The target is an acyl carrier protein from Flavobacteriaceae.

Target sequence: MPEKNIQEIIQASFTKILGHDDFELKNETTAKDIDGWDSITHMMIINDIEEKLGIKFKLMDLMGLKNIEDLNHIISSKLG

Starting nanobody, numbered sequentially along the chain: EVQLVESGGGLVQAGGSLRLSCVASGIPHIIDHVAWYRQPPGNERDWVATIVFEEIEYADSVKGRFTVSRDNAKNTLYLQMNSLEPEDTATYYCWDFFWDIWGQGTLVTVSS

The two are predicted to dock like this:
């Protein structure tokens, strides 16, 4: 799956769950950078991505997910 | 400011039990994305267990002996350690991996 298409899907999941689009998903972006991104919405975003891409995040994946770069890497590894 | 404080460590004989606590303080965080790690003397940190809301996973080396539980009213995570072995000797840390906050650790020493 092309990286641009994955980024668009991630963007859509964040926008849908957070209810706004006032953010940028740079590699270094974390929950501290985006209004509304907390531990609850985090899991809602993850679940939405799982549904859209047909993938499943394990607990160990979630532990290694510190920023958007990590999220992209985990998604790529599961699709790859 | 969010802080995690582990407690309950100490000296215990092999075969014994200890219960560790990880208490979170500071607004507005609830500890719902937490892992326990341990660092044996002179070694790197090893993963012990992870809890995300109601889902829990354990390292093979502790499965069946260690149990994670949570008291949301006290914002406290517990690690019940049974059938302790000398190899369990380590400083135990709790880690809120959503906010990337580590506790200072609590030392567990298991004597033979």
């Amino acid at each position: 799956m092309p990286e641009k298409n994955i980024q668009e899907i991630i963007q859509a999941s964040f926008t849908k769950i957070l209810g706004h689009d006032d953010f940028e998903l740079k590699n270094e972006t974390t929950a501290k950078d985006i209004d509304g991104w907390d531990s609850i919405t985090h899991m809602m975003i993850i679940n939405d991505i799982e549904e859209k891409l047909g993938i499943k995040f394990k607990l160990m994946d979630l532990m290694g997910l510190k920023n958007i770069e990590d999220l992209n890497h985990i998604i790529s590894s599961k699709l790859g | 400011e969010v802080q995690l404080v582990e407690s309950g460590g100490g000296l215990v004989q092999a075969g014994g039990s200890l219960r560790l606590s990880c208490v979170a303080s500071g607004i507005p965080h609830i500890i719902d994305h937490v892992a326990w790690y341990r660092q044996p003397p002179g070694n790197e940190r090893d993963w012990v267990a992870t809890i995300v809301f109601e889902e829990i996973e354990y390292a093979d080396s502790v499965k069946g002996r260690f149990t994670v539980s949570r008291d949301n009213a006290k914002n406290t995570l517990y690690l019940q350690m049974n059938s302790l072995e000398p190899e369990d000797t380590a400083t135990y840390y709790c880690w809120d991996f959503f906010w990337d906050i580590w506790g200072q650790g609590t030392l567990v020493t298991v004597s033979s």

Every structure here, and every gain, loss or lack of change, comes from computation rather than measurement.

## Mutant 1: positions 32 and 97

Asp32Glu with Phe97His scores far below the starting nanobody, which is the initial working design. The binder's Asp32, in CDR1, hydrogen-bonds to target Ser39, while Phe97, in CDR3, rests against target Leu62 and Met63. Glutamate lengthens the first side chain, and histidine offers a polar ring to a greasy patch. The mutant has no reliable predicted placement, so neither explanation can be checked against new contacts.

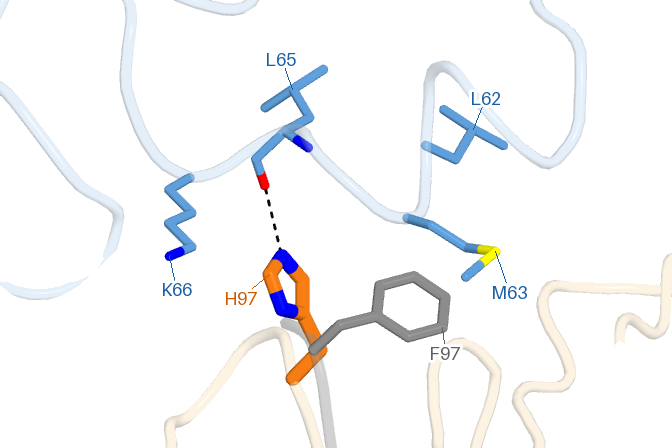
Phe97His beside target Leu62, Met63, Leu65 and Lys66, with the old side chain gray, the new one orange and target residues blue. Only one of the repeated predictions is pictured each time, with dashes for its possible hydrogen bonds; some don't hold up in repeat predictions, and the text doesn't count them.

## Mutant 2: positions 57 and 97

Combining Glu57Lys and Phe97Leu is expected to hurt badly. The first reverses the charge of a CDR2 residue lying against target Leu59. The second stays hydrophobic but takes the flat ring away from target Leu62 and Met63. Again the model cannot settle on a complex, and either mutation could be responsible.

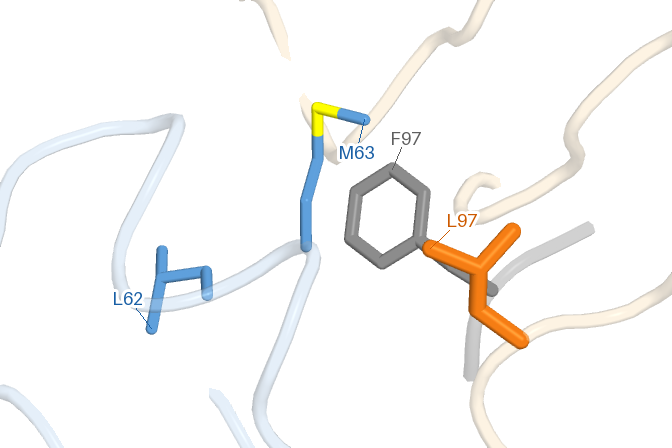
Phe97Leu with target Leu62 and Met63.

## Mutant 3: positions 32 and 52

With Asp32Glu and Val52Ile, the nanobody is less likely to bind, by the model. In CDR2, Ile52 meets the same target residues as valine: Met43, Leu59 and Leu62. Glu32, however, loses aspartate's hydrogen bond and only grazes target Ser39. Since the charge is unchanged, this suggests that side-chain length matters at position 32.

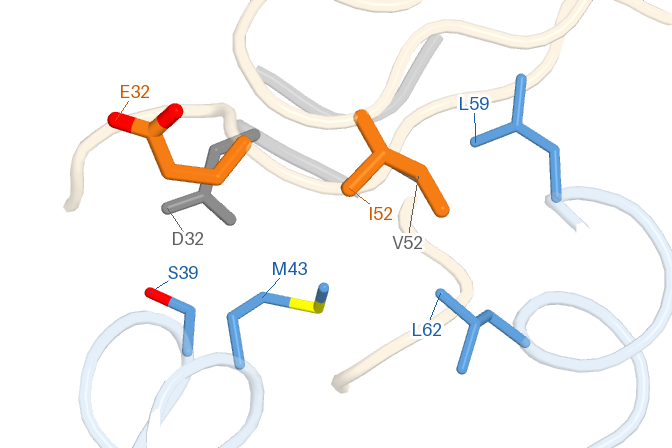
Val52Ile and Asp32Glu near target Ser39, Met43, Leu59 and Leu62.

## Mutant 4: positions 33 and 53

The pair His33Tyr and Phe53Leu scores below the working design. In CDR1, Tyr33 keeps histidine's contacts with target Ser39 and Met43, adds His42, and hydrogen-bonds to the Ser39 backbone. But the binder's Asp32 loses its own bond to that serine, and Leu53, in CDR2, retains target Met43 while giving up Ile40. One hydrogen bond has been traded for another, so judge a new contact together with what disappears around it.

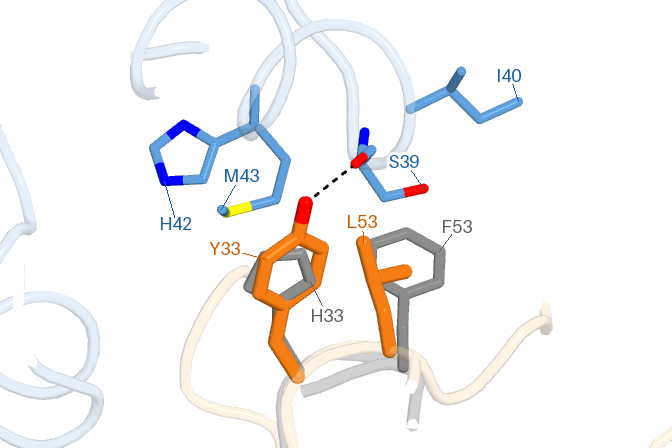
His33Tyr and Phe53Leu among target Ser39, Ile40, His42 and Met43.

## Mutant 5: positions 30 and 98

Ile30Asp plus Phe98Leu is expected to hurt a great deal. Phe98, in CDR3, spans target Ala31, Trp37, Asp38, Ser39 and His42, whereas leucine in this mutant reaches only the last two. Position 30, in CDR1, has no lasting target contact before or after, although it gains a negative charge facing an acidic protein. The shrunken footprint need not be leucine's doing alone.

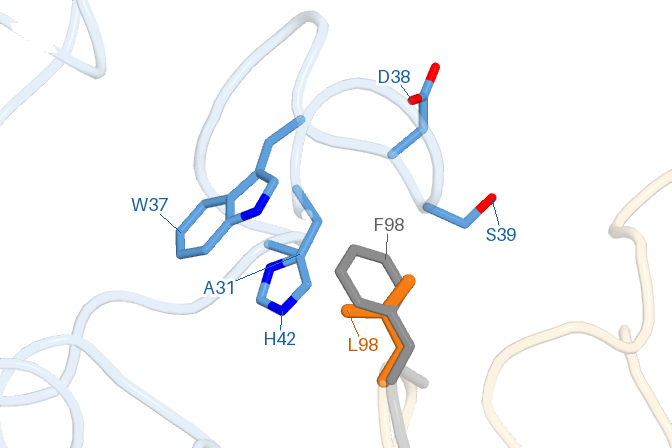
Phe98Leu with target Ala31, Trp37, Asp38, Ser39 and His42.

## Mutant 6: positions 50 and 97

Thr50Arg and Phe97Tyr together make the nanobody much less likely to bind, by the model, and no dependable complex emerges. The binder's Thr50, in CDR2, sits against target Leu59 and Met63, a hydrophobic setting that may not accommodate a long, charged arginine. Tyrosine keeps the ring at position 97 but brings a hydroxyl, which would need water or a polar partner.

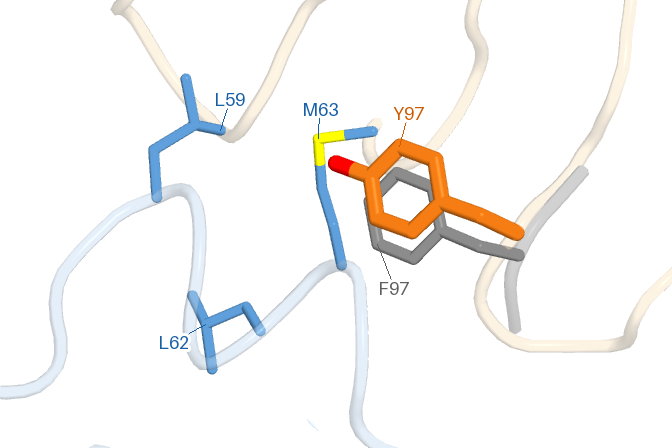
Phe97Tyr near target Leu59, Leu62 and Met63.

## Mutant 7: positions 33 and 97

The mutant carrying His33Thr and Phe97Ile scores well below the working design. Both mutations replace a ring with a smaller, branched side chain, one beside target Ser39 and Met43 and the other beside Leu62 and Met63. They may leave gaps in the packing, but the predicted placement is too uncertain to show this.

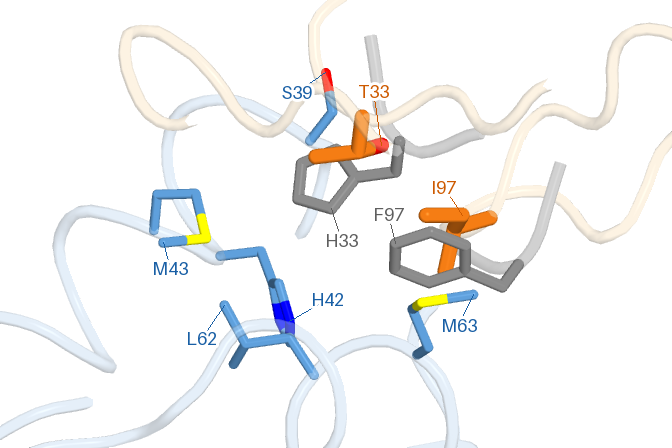
Phe97Ile and His33Thr with target Ser39, His42, Met43, Leu62 and Met63.

## Mutant 8: positions 53 and 97

Phe53Ser with Phe97Leu is expected to hurt severely, and the model finds no convincing way to dock the mutant. Serine offers little nonpolar surface to target Ile40 and Met43, which the binder's Phe53 covers. Leu97 has now accompanied a large drop with two different partners, hinting that hydrophobicity alone is not enough against target Leu62 and Met63.

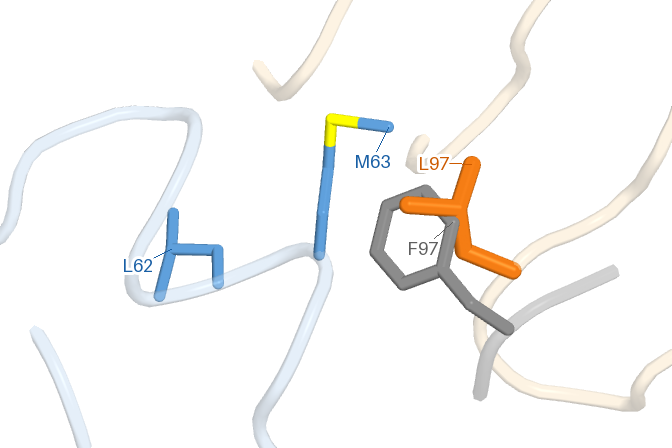
Phe97Leu alongside target Leu62 and Met63.

## Mutant 9: positions 56 and 97

By the model, Ile56Met with Phe97Gln is far less likely to bind than the working design. The binder's Ile56, in CDR2, only brushes target Leu59, so it has little direct contact to lose. Suspicion falls more on glutamine, a flexible polar replacement for the ring on target Leu62 and Met63, though there is no trustworthy complex to inspect.

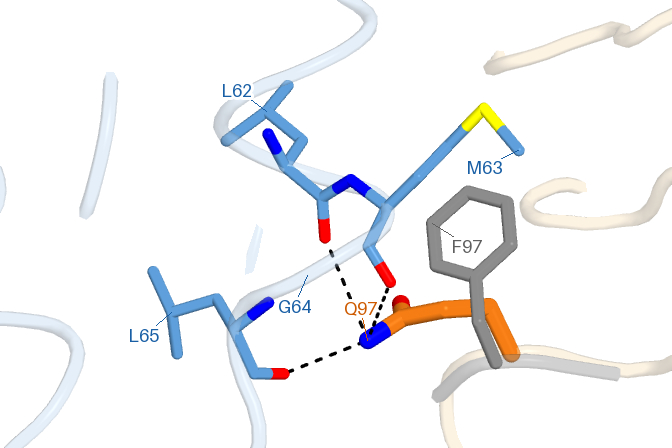
Phe97Gln near target Leu62, Met63, Gly64 and Leu65.

## Mutant 10: positions 50 and 57

Thr50Arg and Glu57Gln score far below the working design. Both original CDR2 residues touch target Leu59, and Thr50 also meets Met63. The predicted placement becomes unreliable even with the binder's Phe97 intact. Because glutamine preserves glutamate's size, arginine crowding the hydrophobic patch is the likelier cause, although the lost negative charge could also matter.

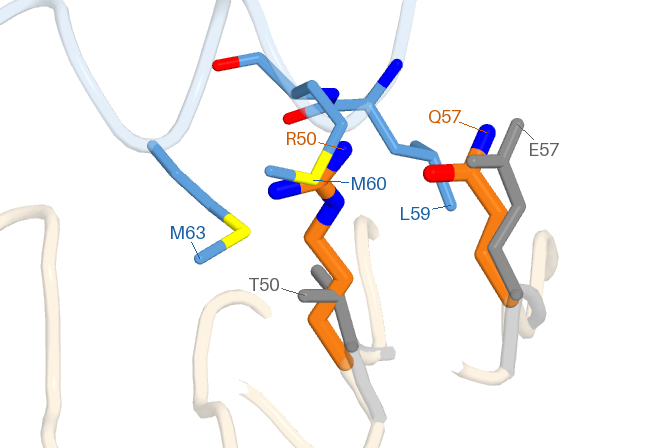
Thr50Arg and Glu57Gln, laid onto the earlier design's pose, with target Leu59, Met60 and Met63.

## Mutant 11: positions 31 and 33

Ile31Leu with His33Leu is expected to help, and this mutant becomes the working design. The binder's position 31, in CDR1, makes no persistent target contact in either form. Leu33 meets target Ser39 and Met43 as histidine does, and its nonpolar side chain may suit the methionine better.

Elsewhere, the binder's Phe53 gains target Ser39, while its Trp47, Val52 and Glu55 lose target Met60, Leu62 and Leu59, respectively. These shifts do not readily explain the improvement.

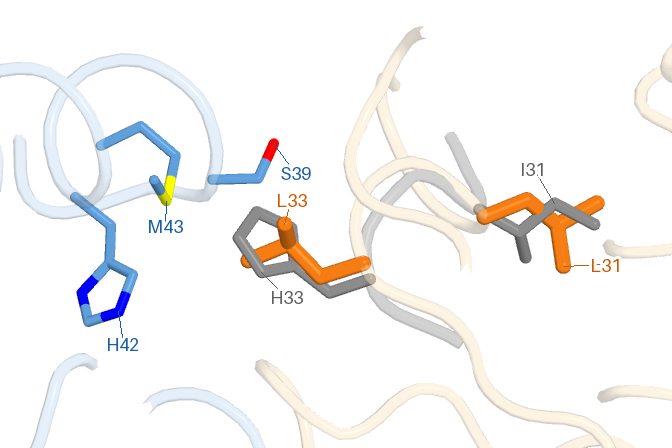
His33Leu and Ile31Leu, shown with target Ser39, His42 and Met43.

## Mutant 12: positions 50 and 53

Adding Thr50Asp and Phe53Leu leaves the nanobody much less likely to bind, by the model, with no well-defined complex. Aspartate brings a charge to target Leu59 and Met63, and leucine removes the ring from target Ser39, Ile40 and Met43. Charges of both signs at position 50 have now accompanied large drops, consistent with the cost of burying a charge against nonpolar side chains.

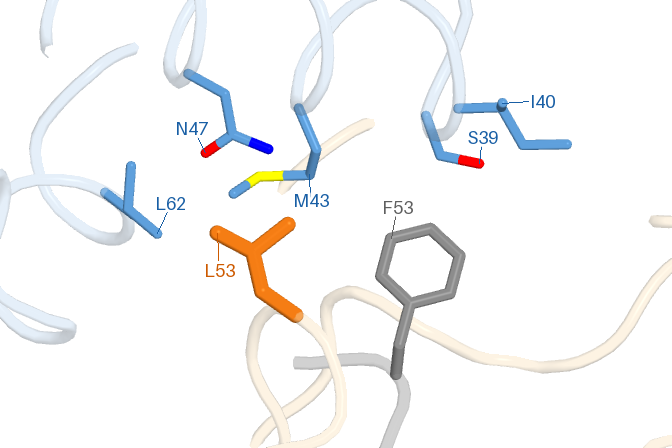
Phe53Leu, laid onto the earlier design's pose, with target Ser39, Ile40, Met43, Asn47 and Leu62.

## Mutant 13: positions 53 and 98

Phe53Ile with Phe98Leu scores above the working design, and both mutations are carried forward. Ile53 keeps only target Met43, dropping Ser39 and Ile40. Leu98 loses target Trp37 but holds Ala31, Asp38, Ser39 and His42. Meanwhile the binder's Leu33 gains target His42, framework Trp47 gains Leu59, and Val52 exchanges Leu59 for Leu62.

The smaller side chains may let the two surfaces settle together differently. Phe98Leu also appears in mutant 5, so its poor result there evidently depends on the accompanying mutation or the background.

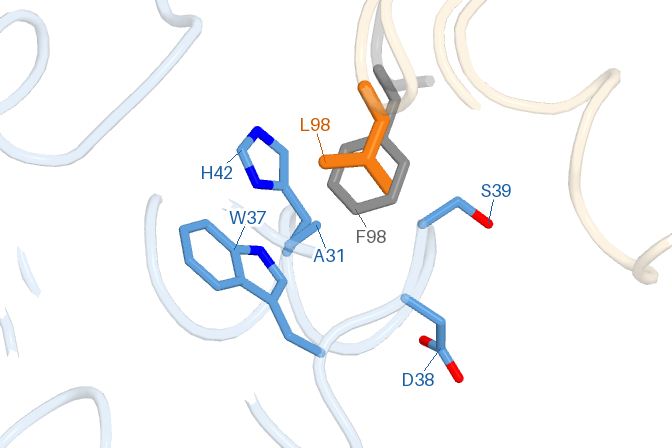
Phe98Leu beside target Ala31, Trp37, Asp38, Ser39 and His42.

## Mutant 14: positions 52 and 97

Introducing Val52Trp and Phe97Asn is expected to hurt greatly. The compact Val52 lies against target Met43 and Leu62, where tryptophan may be too bulky. Asparagine withdraws the binder's hydrophobic cover from target Leu62 and Met63. Both mutations thus affect the neighborhood of one target leucine, and the model cannot place the mutant with confidence.

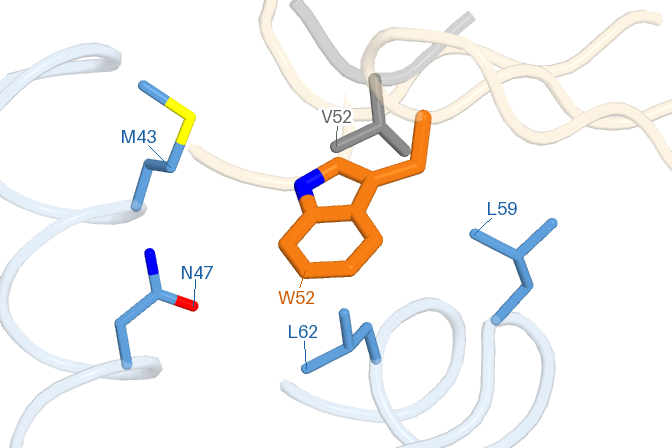
Val52Trp near target Met43, Asn47, Leu59 and Leu62.

## Mutant 15: positions 30 and 99

With Ile30Arg and Trp99Phe, the nanobody is more likely to bind, by the model, and this becomes the working design. Unlike isoleucine, Arg30 makes steady contact, hydrogen-bonding to target Ser39 and lying against Ile40. Arginine suits such a pairing, with a polar tip for the serine and a hydrocarbon stem for the isoleucine. In CDR3, the swap to Phe99 moves the contact from target Lys32 to Ala31. The arginine is an appealing explanation, but neither mutation is tested alone.

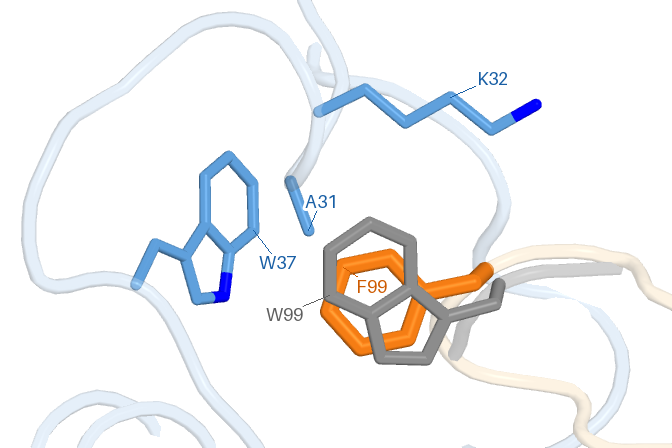
Trp99Phe with target Ala31, Lys32 and Trp37.

## Mutant 16: positions 98 and 99

Leu98Gln and Phe99His score far below the working design. Leu98 by now touches target Trp37 as well as Ala31, Asp38, Ser39 and His42. Glutamine keeps Ala31 and His42 and hydrogen-bonds to the backbone of Asp38 and Ser39, but loses Trp37. His99 gives up target Ala31 and finds no stable partner. Polar groups must shed water to enter an interface, and the new bonds apparently cannot repay that cost and the lost packing.

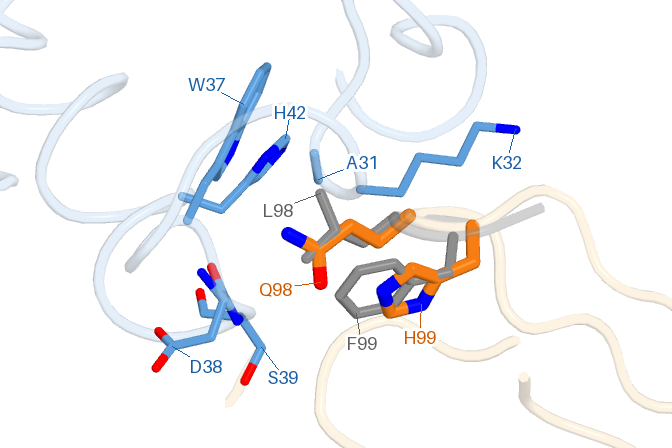
Leu98Gln and Phe99His among target Ala31, Lys32, Trp37, Asp38, Ser39 and His42.

## Mutant 17: positions 30 and 97

Arg30Lys with Phe97Trp is expected to hurt. Lysine keeps the positive charge but loses the hydrogen bond and scarcely reaches target Ser39 and Ile40, suggesting that arginine's length and broad tip matter. Trp97 preserves the contacts with target Leu62 and Met63. It is the only replacement here that comes with a defined complex, so a large, mostly nonpolar ring may be tolerated.

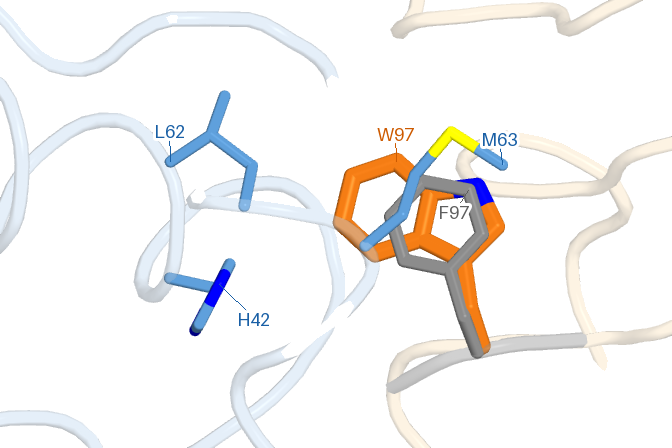
Phe97Trp with target His42, Leu62 and Met63.

## What the target wants

The best design overall is mutant 15, which carries Ile30Arg, Ile31Leu, His33Leu, Phe53Ile, Phe98Leu and Trp99Phe. It scores far above the starting nanobody and has a confidently predicted interface.

Final sequence: EVQLVESGGGLVQAGGSLRLSCVASGIPHRLDLVAWYRQPPGNERDWVATIVIEEIEYADSVKGRFTVSRDNAKNTLYLQMNSLEPEDTATYYCWDFLFDIWGQGTLVTVSS

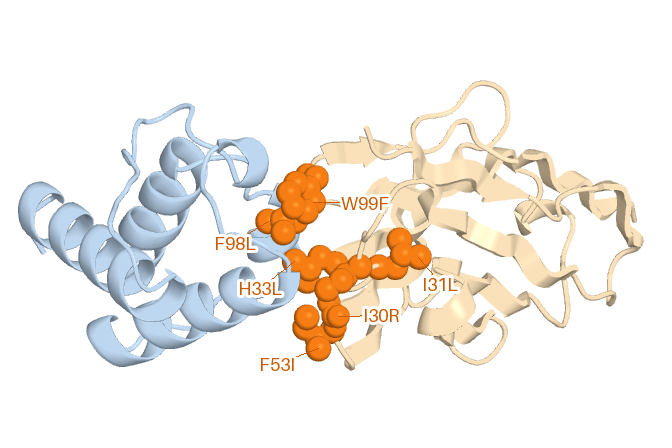
The whole final complex, with the target pale blue, the binder pale orange and side chains that differ from the start as orange spheres.

The predictions favor close nonpolar packing on the helical patch formed by target Leu59, Met60, Leu62 and Met63. The binder supplies Phe97, the compact Thr50 and Val52, and the aromatic Trp95 and framework Tyr37 and Trp47, with Glu57 also touching target Leu59. Every mutant that replaces Phe97 scores lower, though always alongside a second mutation.

On target Met43, the favored side chains are aliphatic: the binder's Leu33, Val52 and Ile53. Around target Ala31, His42 and the loop residues Trp37 and Asp38, the model prefers hydrophobic cover from Leu98, with Phe99 joining it on Ala31. Target Ser39 is the polar anchor, served by the binder's short Asp32 and long Arg30, which the predictions favor over glutamate and lysine.

The predictions argue against smaller or more polar residues at binder position 97, charge at 50, great bulk at 52, an acidic residue at 30, and polar replacements at 98 and 99 together, even when these add hydrogen bonds.